Client: The target is a RING-type E3 ubiquitin transferase from Oikopleura dioica, possibly one domain of it: MPNIFDQLHKEGKQLFEAKKYHQARQSFSEALLLSPDDPSMFCCGKILCSMNQANMGQALSDAEEFVGLCPNDFNAHHYLGLVHMSLDNHEDALNALATANRLKLAQDKSYAEFPSEDDDVFV

The starting antibody Fv, numbered sequentially along its heavy (H:) and light (L:) chains, is: VH: EVQLVQSGAEVKKPGESLRISCKGSGYSFDDAYATWVRQMPGKGLEWMGRIFIEESDTNYSPSFQGHVTISADKSISTAYLQWSSLKASDTAMYYCARITFDGLQLTDYWGQGTLVTVSS VL: DIQMTQSPSSLSASVGDRVTITCRASQSIGNALNWYQQKPGKAPKLLIYAANKLQSGVPSRFSGSGSGTDFTLTISSLQPEDFATYYCQQFSGSPTATFGQGTKVEIK

A model of the two together, with the target as the first chain:
Amino acid sequence: MPNIFDQLHKEGKQLFEAKKYHQARQSFSEALLLSPDDPSMFCCGKILCSMNQANMGQALSDAEEFVGLCPNDFNAHHYLGLVHMSLDNHEDALNALATANRLKLAQDKSYAEFPSEDDDVFV
Amino acid sequence: EVQLVQSGAEVKKPGESLRISCKGSGYSFDDAYATWVRQMPGKGLEWMGRIFIEESDTNYSPSFQGHVTISADKSISTAYLQWSSLKASDTAMYYCARITFDGLQLTDYWGQGTLVTVSS
Amino acid sequence: DIQMTQSPSSLSASVGDRVTITCRASQSIGNALNWYQQKPGKAPKLLIYAANKLQSGVPSRFSGSGSGTDFTLTISSLQPEDFATYYCQQFSGSPTATFGQGTKVEIK
Repeated sequence: MPNIFDQLHKEGKQLFEAKKYHQARQSFSEALLLSPDDPSMFCCGKILCSMNQANMGQALSDAEEFVGLCPNDFNAHHYLGLVHMSLDNHEDALNALATANRLKLAQDKSYAEFPSEDDDVFV
Repeated sequence: EVQLVQSGAEVKKPGESLRISCKGSGYSFDDAYATWVRQMPGKGLEWMGRIFIEESDTNYSPSFQGHVTISADKSISTAYLQWSSLKASDTAMYYCARITFDGLQLTDYWGQGTLVTVSS
Repeated sequence: DIQMTQSPSSLSASVGDRVTITCRASQSIGNALNWYQQKPGKAPKLLIYAANKLQSGVPSRFSGSGSGTDFTLTISSLQPEDFATYYCQQFSGSPTATFGQGTKVEIK
């Protein structure tokens, strides 16, 4: 039986691909409410939904939520940087992207010791 | 402030049609599921179905598929529950509900209920 | 479709008692379970979501536990305002949900 997180991710992704961004965002939000072990896919999905609707206030709030949940995930700071770039907040964007790069480099050193097969980030 | 206001009580005969309503107020009513719940007299809660009002997409419990119609009019922030031909077994209290997410907090909102009585 | 079975169907208890209500799912639902309280003539009210998360404004004497198929709602010290009917609800069968049949808590 597929677990609830796999089901909600699949439903959210299908809704996103059908351009039903309000519903897709709801599915990703439901998954986050259940405290997934890896929230990154659902956080990314929420941000992309908000950005595709040009709701940049919500997109920023969603990106800040991602950073709050996953402060050491380079993707969280990467998405925060992208949202700030879209808002023409250039200094904040550069700061977020610099943080993302620093975390990515630290993670790459860890990957060199324990190679990972994951690469299906919802982007 | 989010409020869900349902239409008033109904007394009907078997075979008649009926549509009851649930009007929401407050931001983002259309950006959420509206859910219908039945409670037969002296019995428990039964999940009937839901509608995402912005896209008008519905999902029904298998027990209610084909028996009722759930619809919405987003221009007036209203969800509907509708029967084409009422039966005596449709006598029940009907609630509408929605759940909203405010950051990491979940909040439930319920209408006051609509009592539907179907008898000869 | 996922069936939810509550136990007991009813119970009688005194103020101050510890009350335990159980809910069993017909298949694993992870932690996708809510608990609701309903008083006569009133709409239901959410108490617990995601199996063990206490809704804002709900007294700390209420707690939820369990995952998979077996879940428990506990009231550590029953108060007069807690005499009500309690329902579990699963939402793991998205897009649909299912309520348990309810547990009525009555004054002894």

Consultant: All structures and binding changes here are predictions, not measurements.

Client: What does H:E55D do?

Consultant: Computed binding goes down. Glutamate in this CDR-H2 position lies against target K20 and Q23. Aspartate keeps the hydrogen bond to Q23 but loses the snug fit, probably because it is shorter. H:Y33 also loses its bond to Q23.

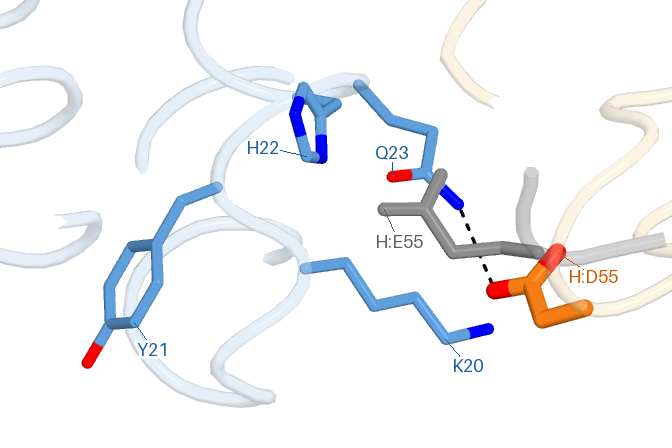
H:E55D beside target K20, Y21, H22 and Q23, with old side chains gray, new ones orange and target residues blue. Each close-up shows one of several predicted models, with close polar atoms joined by dashes; the text follows the consensus of the predictions, so the two can differ.

Client: How about L:N31W, L:K53Q and L:F91I together?

Consultant: Predicted binding is much weaker, and no reliable pose emerges. In the parent sequence, L:N31 and L:K53 hydrogen-bond to the target backbone at L34 and L33 respectively, while L:F91 leans on L34. Disturbing that patch may be costly, but no single edit can be blamed.

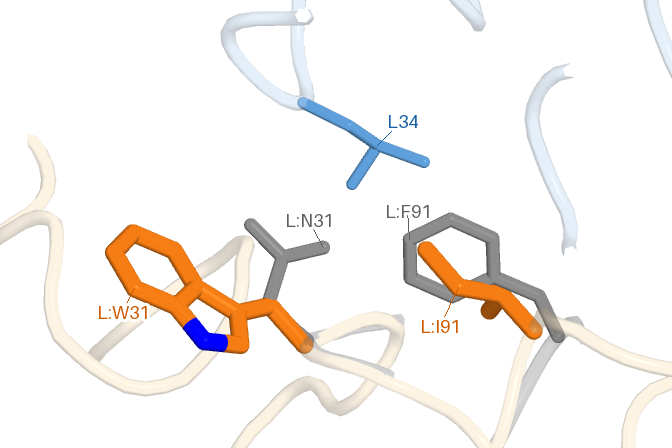
L:N31W and L:F91I near target L34, with the variant overlaid on the earlier pose.

Client: And H:D30I, in CDR-H1?

Consultant: It gives a predicted loss. Neither side chain steadily touches the target. H:F52 slips off target Q26, but the contacts don't really explain the result.

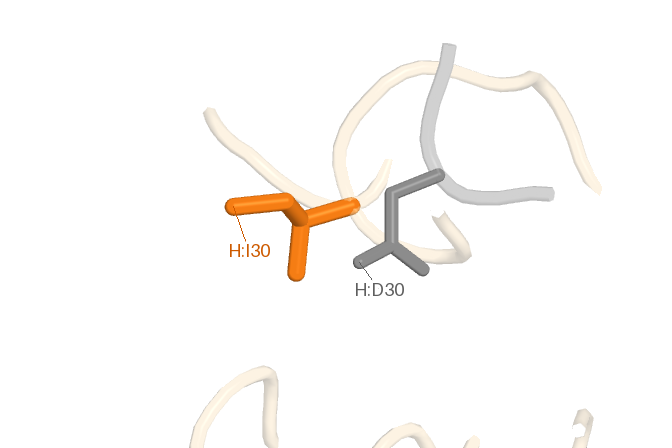
H:D30I, with no target residue near enough to draw.

Client: What about H:F52E, H:E54H and H:L106F?

Consultant: Computed binding drops sharply, leaving the pose uncertain. In the parent sequence, H:F52 covers target H22, Q23 and Q26, H:E54 meets H22, and H:L106 meets L33. Trading a ring for a charge could hurt, though the edits aren't separated.

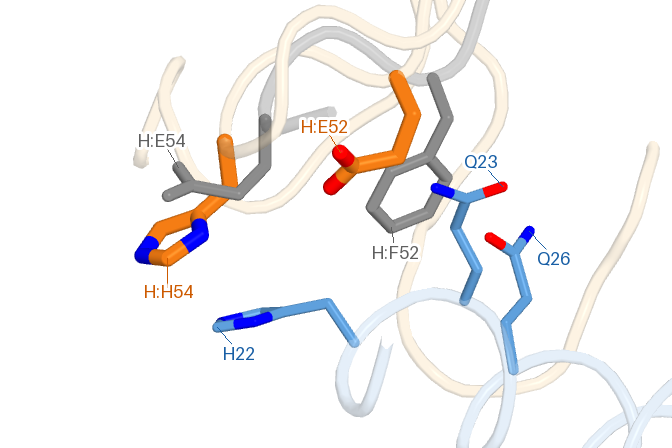
H:F52E and H:E54H with target H22, Q23 and Q26.

Client: And H:F52V alone?

Consultant: That brings a large predicted loss. Valine reaches only target Q23, giving up H22 and Q26, and hydrogen bonds from H:Y33 and L:S94 disappear. Both replacements at H:52 remove the broad aromatic face, suggesting that this helix needs it.

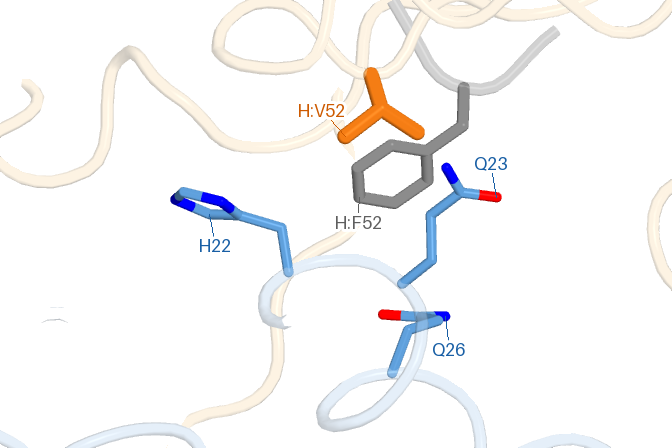
H:F52V with target H22, Q23 and Q26.

Client: What happens with H:L104I, in CDR-H3?

Consultant: Predicted binding is reduced. Leucine grazes target L33 and E65, whereas isoleucine makes no lasting contact, and H:F101 loses target S29 and E30. Branching nearer the backbone may unsettle the loop.

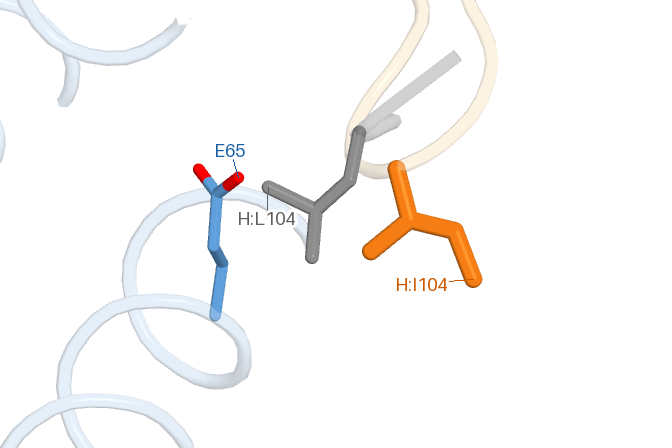
H:L104I near target E65.

Client: How does a variant with H:L106E, L:K53H and L:S92T fare?

Consultant: Predicted binding is essentially unchanged, so the parent sequence stays. H:106 loosens against target L33, L:53 loses its hydrogen bonds to L33 and S35, and L:92 still only brushes I4 and Q7. A new salt bridge from H:D102 to target K46 may compensate.

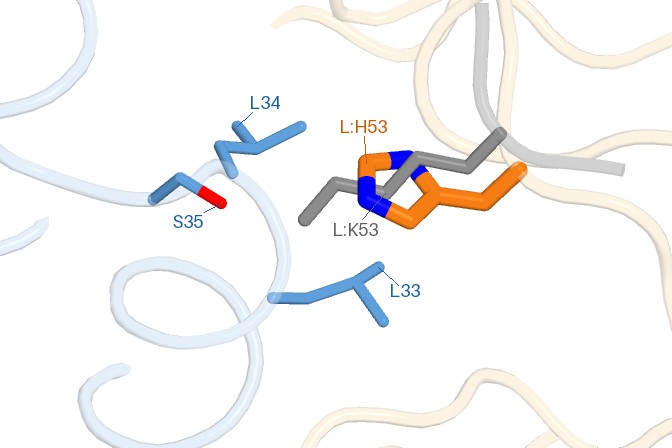
L:K53H with target L33, L34 and S35.

Client: What of H:D31E, H:T100S and H:Q105K?

Consultant: Computed binding goes up, and this becomes the parent sequence. The longer H:E31 adds a hydrogen bond to its contact with target H22. H:S100 and H:K105 now skim target Q26 and L33 respectively, and the H:D102 bridge to K46 appears here too. The credit can't be divided among the edits.

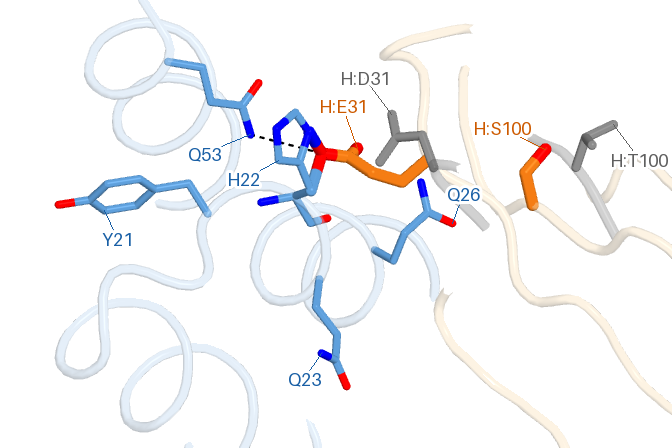
H:D31E and H:T100S with target Y21, H22, Q23, Q26 and Q53.

Client: What do L:G30Y and L:S94R do?

Consultant: Predicted binding is stronger, and both carry forward. Where glycine had no steady contact, tyrosine rests against target N3 and I4. In CDR-L3, arginine gives up serine's backbone hydrogen bond to target Q7, but lies along I4 and L8 and forms salt bridges with E11 and E30. Its long, positively tipped chain seems suited to that greasy and acidic patch, though either edit could drive the gain.

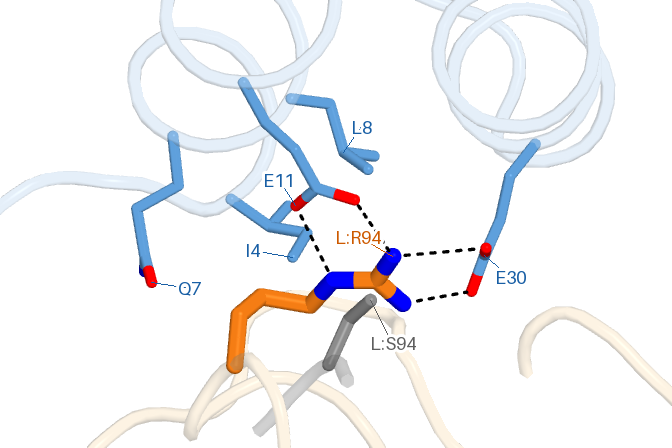
L:S94R with target I4, Q7, L8, E11 and E30.

Client: And H:L104D?

Consultant: Computed binding falls. In the current parent sequence, this leucine nestles against target L32, E65 and L69. Aspartate loses that fit and puts a negative charge near E65, probably repelling it.

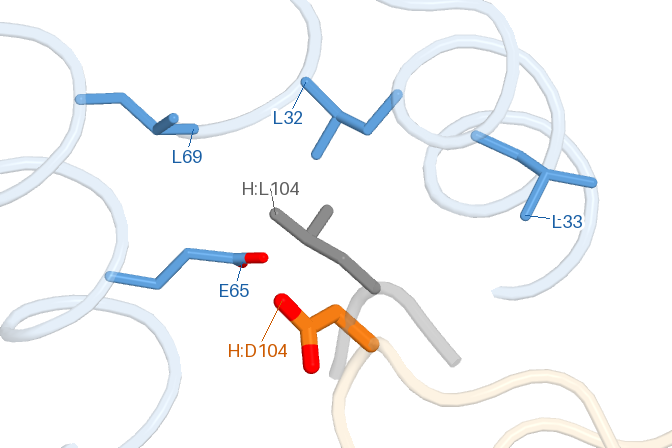
H:L104D with target L32, L33, E65 and L69.

Client: What about L:S92P?

Consultant: Predicted binding is improved, making this the parent sequence. Serine only skirts target I4 and Q7, while proline settles against L8, E30 and L34, as L:A50 and L:F91 lose contact with L34. Its nonpolar ring plausibly suits those leucines better than the hydroxyl of serine or threonine, and may stiffen CDR-L3.

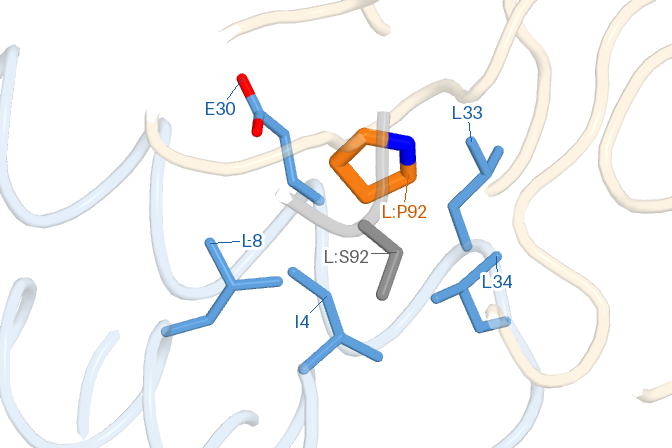
L:S92P with target I4, L8, E30, L33 and L34, with the old binder overlaid on the new pose.

Client: How do H:D57R and H:L104F fare together?

Consultant: The predicted loss is large. Arginine keeps a hydrogen bond to target Q23 but forfeits aspartate's salt bridge with K20. Phenylalanine retains target E65 and L69 but misses L32. Both the charge reversal and the changed shape could contribute.

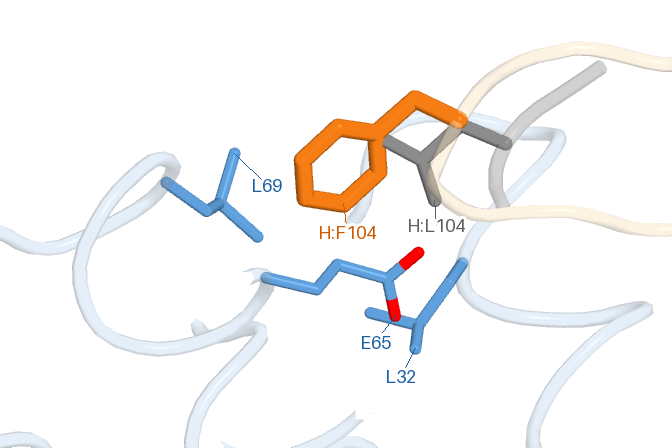
H:L104F with target L32, E65 and L69.

Client: And L:Y30M?

Consultant: Computed binding holds about level, and tyrosine stays. Both side chains lie against target N3 and F5, suggesting that nonpolar bulk matters more here than the ring or its hydroxyl.

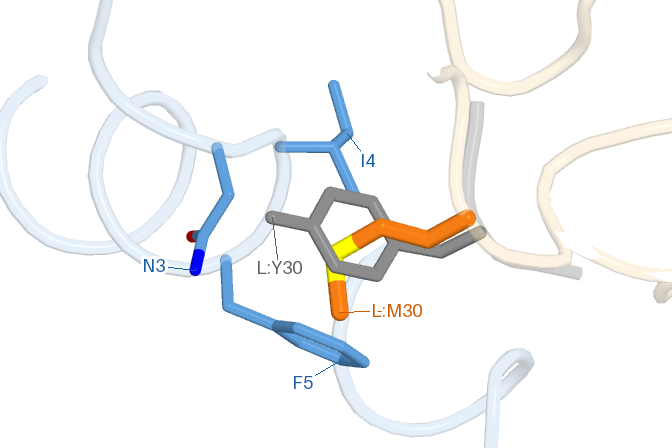
L:Y30M with target N3, I4 and F5.

Client: What about L:N31Y with L:A32T?

Consultant: Predicted binding is weaker. Tyrosine loses asparagine's hydrogen bond to the target L34 backbone and scarcely reaches that residue. Threonine keeps alanine's L34 contact and adds I4, but L:P92 loses target L8. As with tryptophan, a ring at L:31 may fit poorly, though neither substitution appears alone.

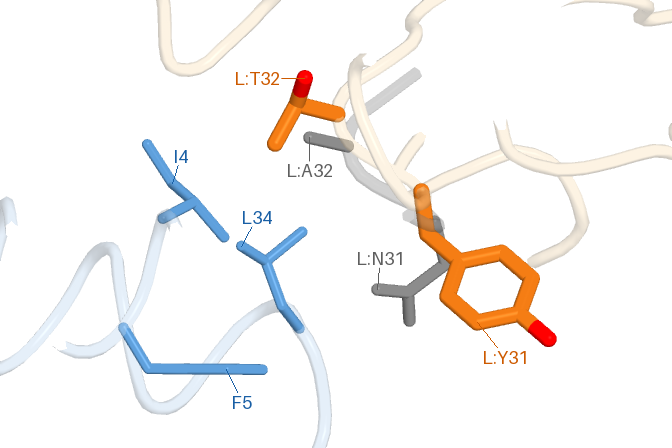
L:A32T and L:N31Y with target I4, F5 and L34.

Client: Which design comes out best overall?

Consultant: The one carrying H:D31E, H:T100S, H:Q105K, L:G30Y, L:S92P and L:S94R. Its predicted binding is much stronger than the start's, with a confidently modelled interface: VH: EVQLVQSGAEVKKPGESLRISCKGSGYSFDEAYATWVRQMPGKGLEWMGRIFIEESDTNYSPSFQGHVTISADKSISTAYLQWSSLKASDTAMYYCARISFDGLKLTDYWGQGTLVTVSS VL: DIQMTQSPSSLSASVGDRVTITCRASQSIYNALNWYQQKPGKAPKLLIYAANKLQSGVPSRFSGSGSGTDFTLTISSLQPEDFATYYCQQFPGRPTATFGQGTKVEIK

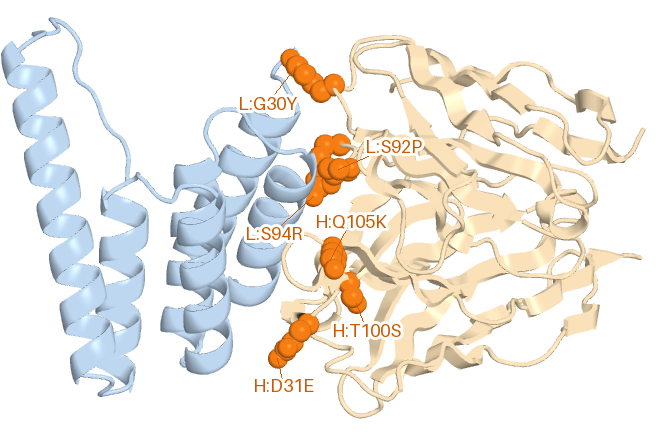
The final complex, with the target pale blue, the binder pale orange and side chains that differ from the start as orange spheres.

Client: So what does this target want from a binder?

Consultant: Around target K20, H22 and Q23, the predictions favor an aromatic H:F52 amid acidic partners: glutamate at H:31, H:54 and H:55, and aspartate at H:57. H:F101 spans target Q26 to L33, and leucine fits best among the residues tried at H:104, beside L32, E65 and L69.

On the light chain, they favor L:N31 bonding to the target L34 backbone, proline at L:92 against L8 and L34, arginine at L:94 between E11 and E30, and tyrosine or methionine at L:30.

They disfavor shrinking H:52 or H:55, isoleucine at H:30, and an acid facing target E65. Reversing the charge opposite K20 and placing rings at L:31 also look risky, though that evidence comes only from combined edits.